# Designing a nanobody against an SgcJ/EcaC family oxidoreductase

The target is a bacterial SgcJ/EcaC family oxidoreductase.

Target sequence: MTQDAPAREEDVRRIKEMFTELEAAATAHDAVALNGRFTADVTFTVADGRRFDGWEQIHAHHEERLEHHAEGFRTWFEIDAMAFPTPDVAVVSARQLWSAPHGEGVNTGTWVLTRKNGAWWFCAVQNTGVTAGQVY

Starting nanobody, numbered sequentially along the chain: QVQLQESGGGLVQAGGSLRLSCAASGRTESILYMAWFRQTPGKEREFVAAILFENEITLYADSVKGRLTISRGNAKNTVSLQMNVLKPDDTAVYYCAAYLTLSTSGKYYWGQGTQVTVSS

Every structure and outcome here is computed, and none has been confirmed by experiment.

## CDR1 and the other binding loops

We begin in the binder's CDR1 with Y to F at position 33, and the variant ranks lower than the starting design, our template. The substitution keeps the aromatic ring and removes its hydroxyl. Neither design is placed on the target with confidence, so we cannot trace the difference to a contact.

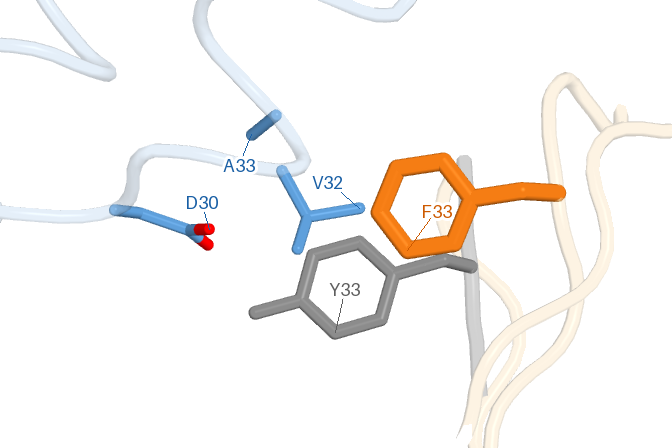
Y to F at position 33 near target D30, V32 and A33, with the old side chain in gray, the new one in orange and target residues in blue. These views use one predicted model apiece and draw its polar contacts as dashes; only those that persist from model to model count as bonds in the text.

Next come L to N at position 32 and Y to Q at position 33, a pair predicted to diminish binding. Two large CDR1 side chains become polar amides, and where the binder sits remains uncertain.

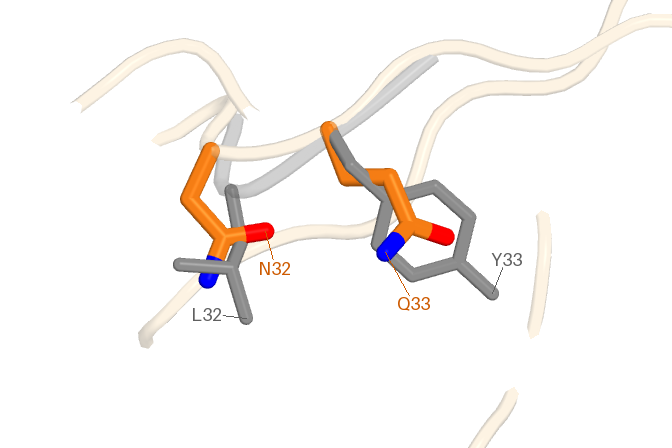
L to N at position 32 and Y to Q at position 33, with the old binder overlaid on the new pose and no target residue near enough to draw.

With L to F at position 32 and L to F at position 59, in CDR2, we get a variant expected to be a weaker binder. The added aromatic bulk brings no reliable pose.

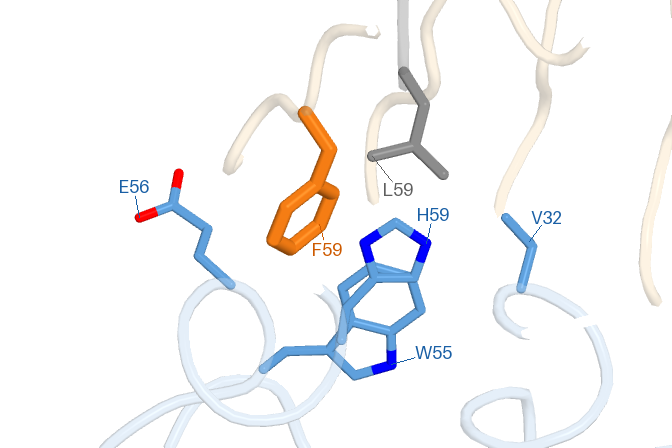
L to F at position 59, with target V32, W55, E56 and H59.

At the same sites, L to G at position 32 with L to T at position 59 also ranks lower. Smaller residues settle the pose no better than larger ones, and we cannot separate the two effects.

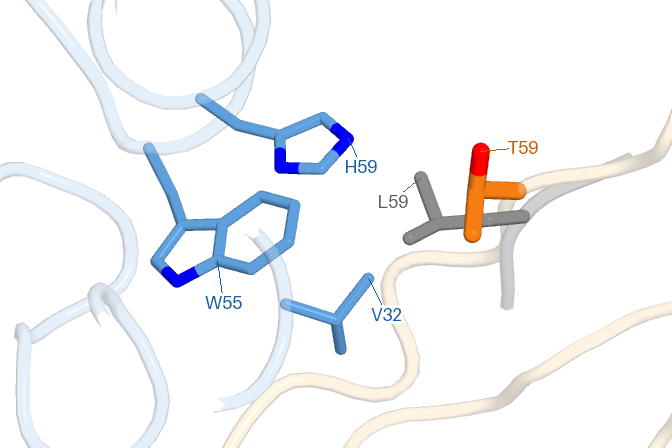
L to T at position 59, with target V32, W55 and H59.

In CDR3, G to M at position 106 is predicted to bind more weakly. Methionine adds a long hydrophobic side chain and limits backbone freedom, but no trustworthy interface shows whether either matters.

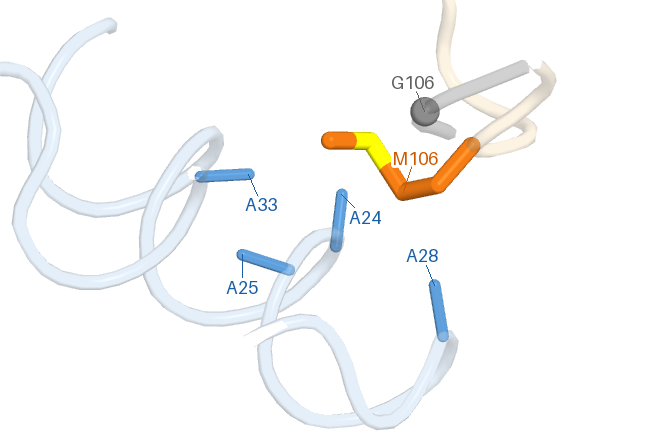
G to M at position 106, with target A24, A25, A28 and A33.

Combining Y to F at position 33 with G to P at position 106 is predicted to diminish binding. Proline stiffens a loop where glycine lets it bend, though its share in the result is unclear and the placement stays unresolved.

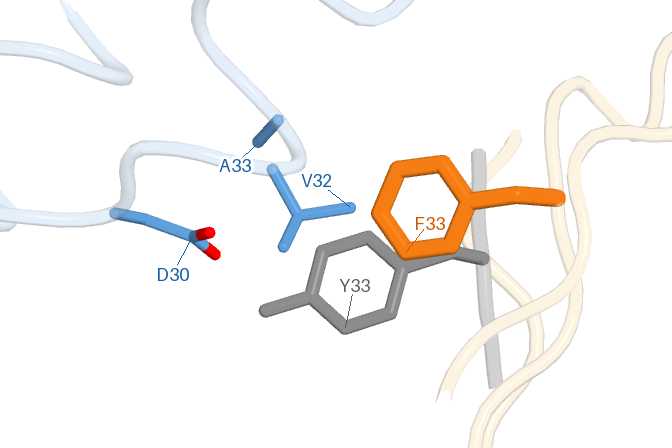
Y to F at position 33, with target D30, V32 and A33.

Y to N at position 33, on its own, ranks lower. A short amide replaces the ring, again without a dependable model of the complex.

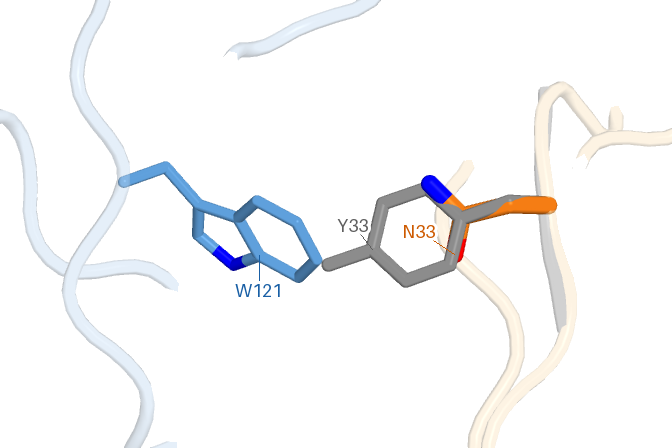
Y to N at position 33 near target W121, with the old binder overlaid on the new pose.

## CDR2, CDR3 and the adjoining CDR1

E to I at position 54 is expected to make a weaker binder. CDR2 trades a negative charge for a branched hydrocarbon, and the pose is too uncertain to say why that costs anything.

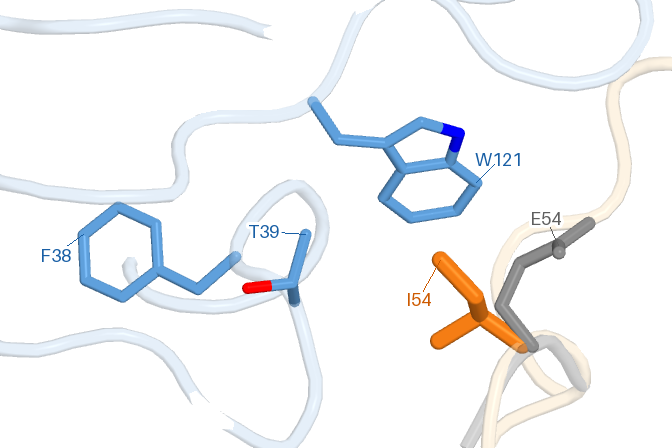
E to I at position 54 near target F38, T39 and W121, with the old binder overlaid on the new pose.

Now take L to D at position 52 with Y to W at position 99. This variant is predicted to bind more weakly. It adds a charge to CDR2 and a larger ring to CDR3 without finding a well-defined site.

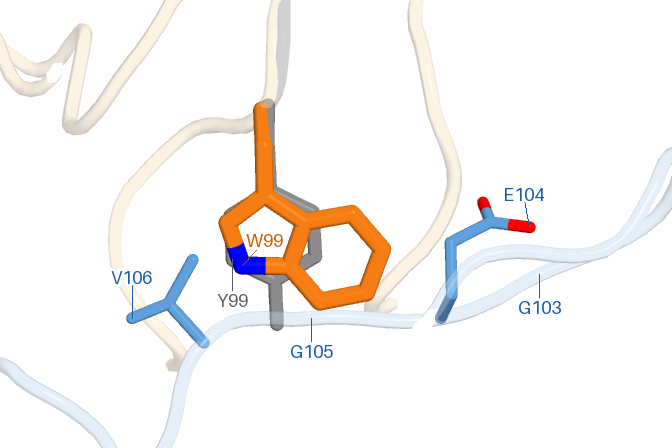
Y to W at position 99 near target G103, E104, G105 and V106, with the old binder overlaid on the new pose.

L to P at position 32 ranks below the template. Proline may restrict the shape of CDR1, but we have no reliable contacts to check that against.

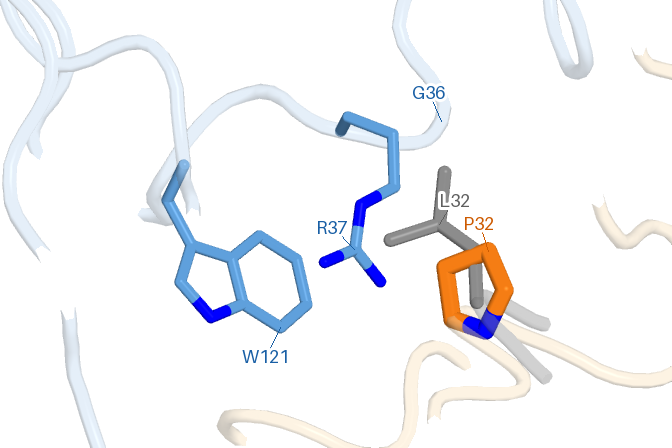
L to P at position 32 near target G36, R37 and W121, with the old binder overlaid on the new pose.

Y to M at position 99, together with Y to H at position 108, is predicted to diminish binding. CDR3 loses two tyrosines and the docking remains doubtful, so the starting design is still our template.

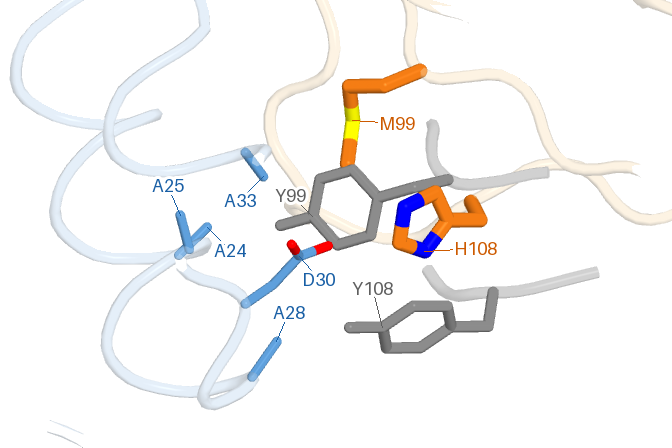
Y to M at position 99 and Y to H at position 108, with target A24, A25, A28, D30 and A33.

N to Q at position 55 with T to S at position 101 is predicted to bind far more tightly. For the first time, the binder has a confident pose. In CDR2, its Q55 hydrogen bonds to the backbone of target G36 and F38 and rests against target A40 and W55. In CDR3, its S101 hydrogen bonds to target R14, on a helix.

Glutamine carries the same amide as asparagine, one carbon farther out, which may let it reach the backbone of the target's loop. Serine keeps threonine's hydroxyl and drops a methyl group. Since the substitutions arrive together, we cannot divide the credit, and both go into the new template.

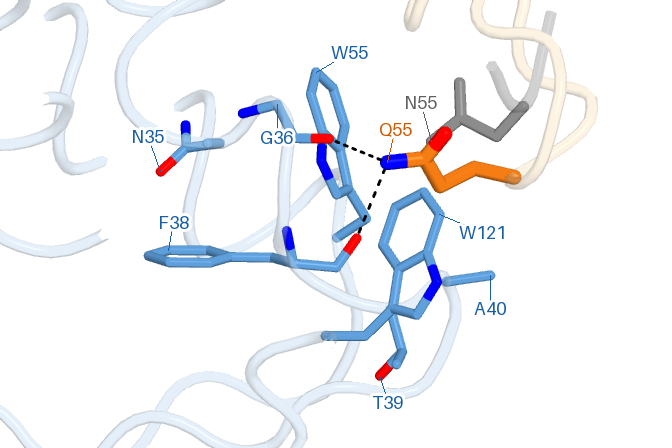
N to Q at position 55, with target N35, G36, F38, T39, A40, W55 and W121.

## The target's surface from D30 to H59

L to Y at position 52 is predicted to boost binding. The binder's leucine touched only target W55. Tyrosine keeps that contact, extends to target V32 and G36, and hydrogen bonds to the backbone of V32. A ring tipped with a hydroxyl plausibly suits this spot, where nonpolar side chains lie beside an accessible backbone.

The surrounding contacts shift too. Binder L32 now meets target W121, framework F47 meets target V32, and binder I57 meets target A40. Meanwhile, binder L59 leaves target V32, and binder S101 loses its bond to target R14, so that bond seems dispensable. We carry Y52 forward in the template.

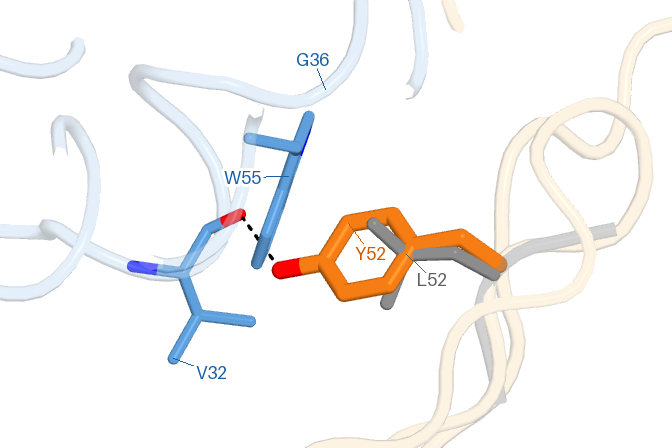
L to Y at position 52, with target V32, G36 and W55.

L to F at position 59 with Y to K at position 99 ranks far lower. In the template, binder L59 lies against the target's helical W55 and H59, while binder Y99 covers target A33. The variant no longer has a reliable pose. Phenylalanine may fit poorly against the helix, or charged lysine may be a poor partner for alanine, and this pair cannot tell us which.

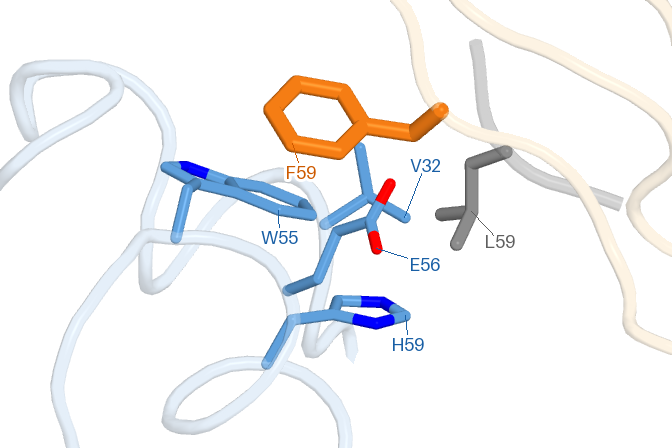
L to F at position 59, with target V32, W55, E56 and H59.

Y to D at position 108 is expected to give a much weaker binder. The binder's tyrosine both leaned on target D30 and hydrogen bonded to it. Aspartate instead puts one negative charge close to another, and repulsion is a likely cause of the drop. The loss spreads to target A33, which gives up its backbone hydrogen bond with binder Y33 and its contact with binder Y99.

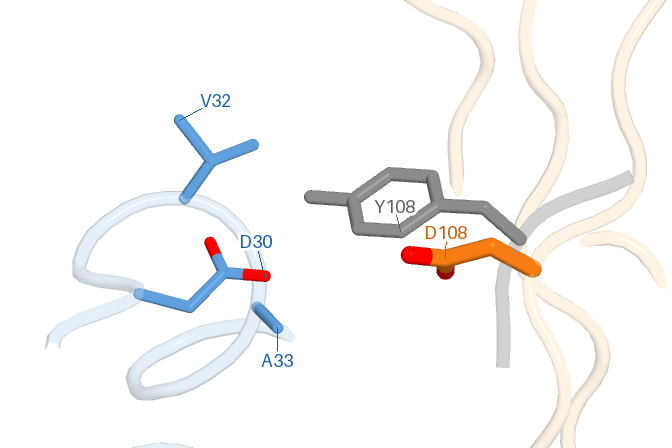
Y to D at position 108, with target D30, V32 and A33.

With Q to S at position 55, the variant is predicted to bind far more weakly. The template's glutamine bonds to the backbone of target G36 and F38 and nestles against target T39, A40 and W121. With serine, the whole pose becomes uncertain. Serine is polar too, but probably too short to make those bonds. This single substitution supports Q55 as an anchor, although it says nothing about what S101 contributes.

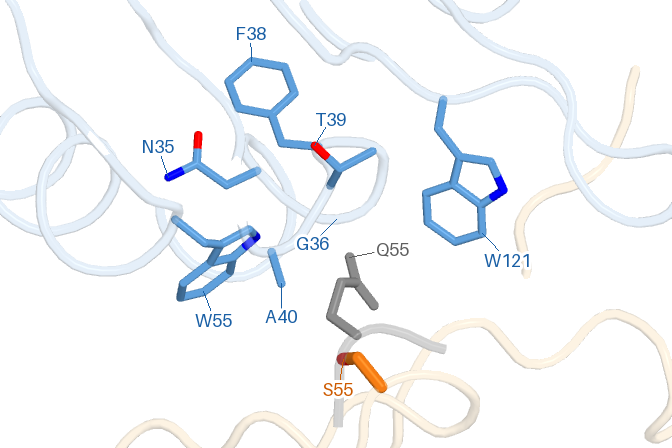
Q to S at position 55 near target N35, G36, F38, T39, A40, W55 and W121, with the variant overlaid on the template's pose.

L to N at position 59 is predicted to diminish binding sharply. Leucine offered a nonpolar surface to the rings of target W55 and H59, and with asparagine the model cannot place the binder confidently. The two side chains are similar in size, which suggests that hydrophobic character matters here. Shape may matter too, since the variants carrying phenylalanine also ranked lower, though always with a second substitution.

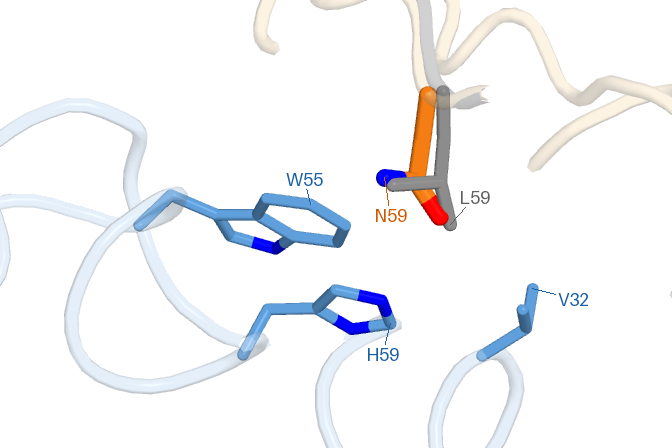
L to N at position 59, with target V32, W55 and H59.

We return to Y to F at position 33, and on this template it ranks higher. The binder's tyrosine sat against target V32 and A33 and hydrogen bonded to the backbone of A33. Phenylalanine keeps the packing and gives up the bond, so the contacts alone do not explain the gain. Perhaps the ring does the useful work on this nonpolar patch, and the hydroxyl does not repay the cost of shedding water.

We keep F33. The same substitution ranked lower in the starting design, which lacked a settled pose, so its value appears to depend on the rest of the binder.

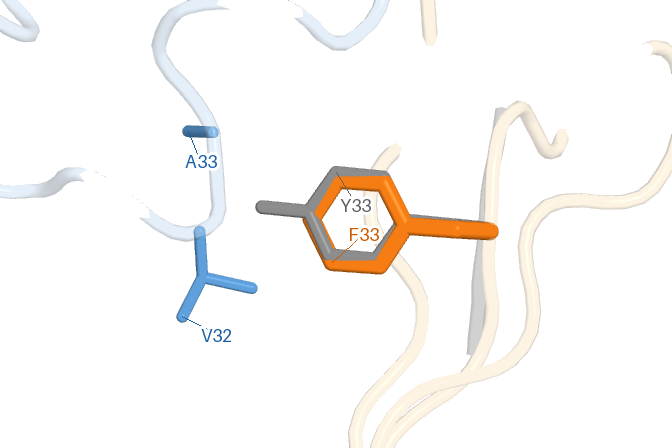
Y to F at position 33, with target V32 and A33.

## The whole interface

The best design carries Y to F at position 33, L to Y at position 52, N to Q at position 55 and T to S at position 101. It has a confidently modelled interface and is expected to be a far stronger binder than the start.

Final sequence: QVQLQESGGGLVQAGGSLRLSCAASGRTESILFMAWFRQTPGKEREFVAAIYFEQEITLYADSVKGRLTISRGNAKNTVSLQMNVLKPDDTAVYYCAAYLSLSTSGKYYWGQGTQVTVSS

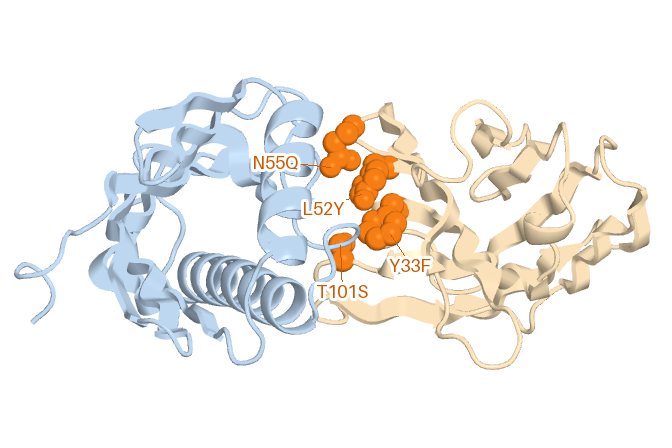
The final complex, with the target in pale blue, the binder in pale orange and the side chains that differ from the start as orange spheres.

The predictions favor a binder that grips the target's loop from D30 to A40, through both its backbone and its small nonpolar side chains. CDR2 does much of this work. Binder position 55 calls for a long, neutral amide that reaches the backbone of target G36 and F38. Position 52 favors tyrosine, which spans target V32, G36 and W55 and bonds to the backbone of V32. Leucine is the preferred residue at binder position 59, beside target H59.

Around that core, the models favor phenylalanine at binder position 33, over target V32 and A33, and a neutral hydrogen bond donor, Y108, at target D30. Other contacts look worth preserving, though they are less directly tested. Binder Y99 covers target A33, binder L32 and E54 touch target W121, and E54 forms a salt bridge with target K116. Binder I57 lies on target W55 and E56, and binder S101 makes a backbone hydrogen bond with target R37.

The predictions argue against a negative charge facing target D30, a shortened side chain at binder position 55, and a polar replacement for the leucine at binder position 59.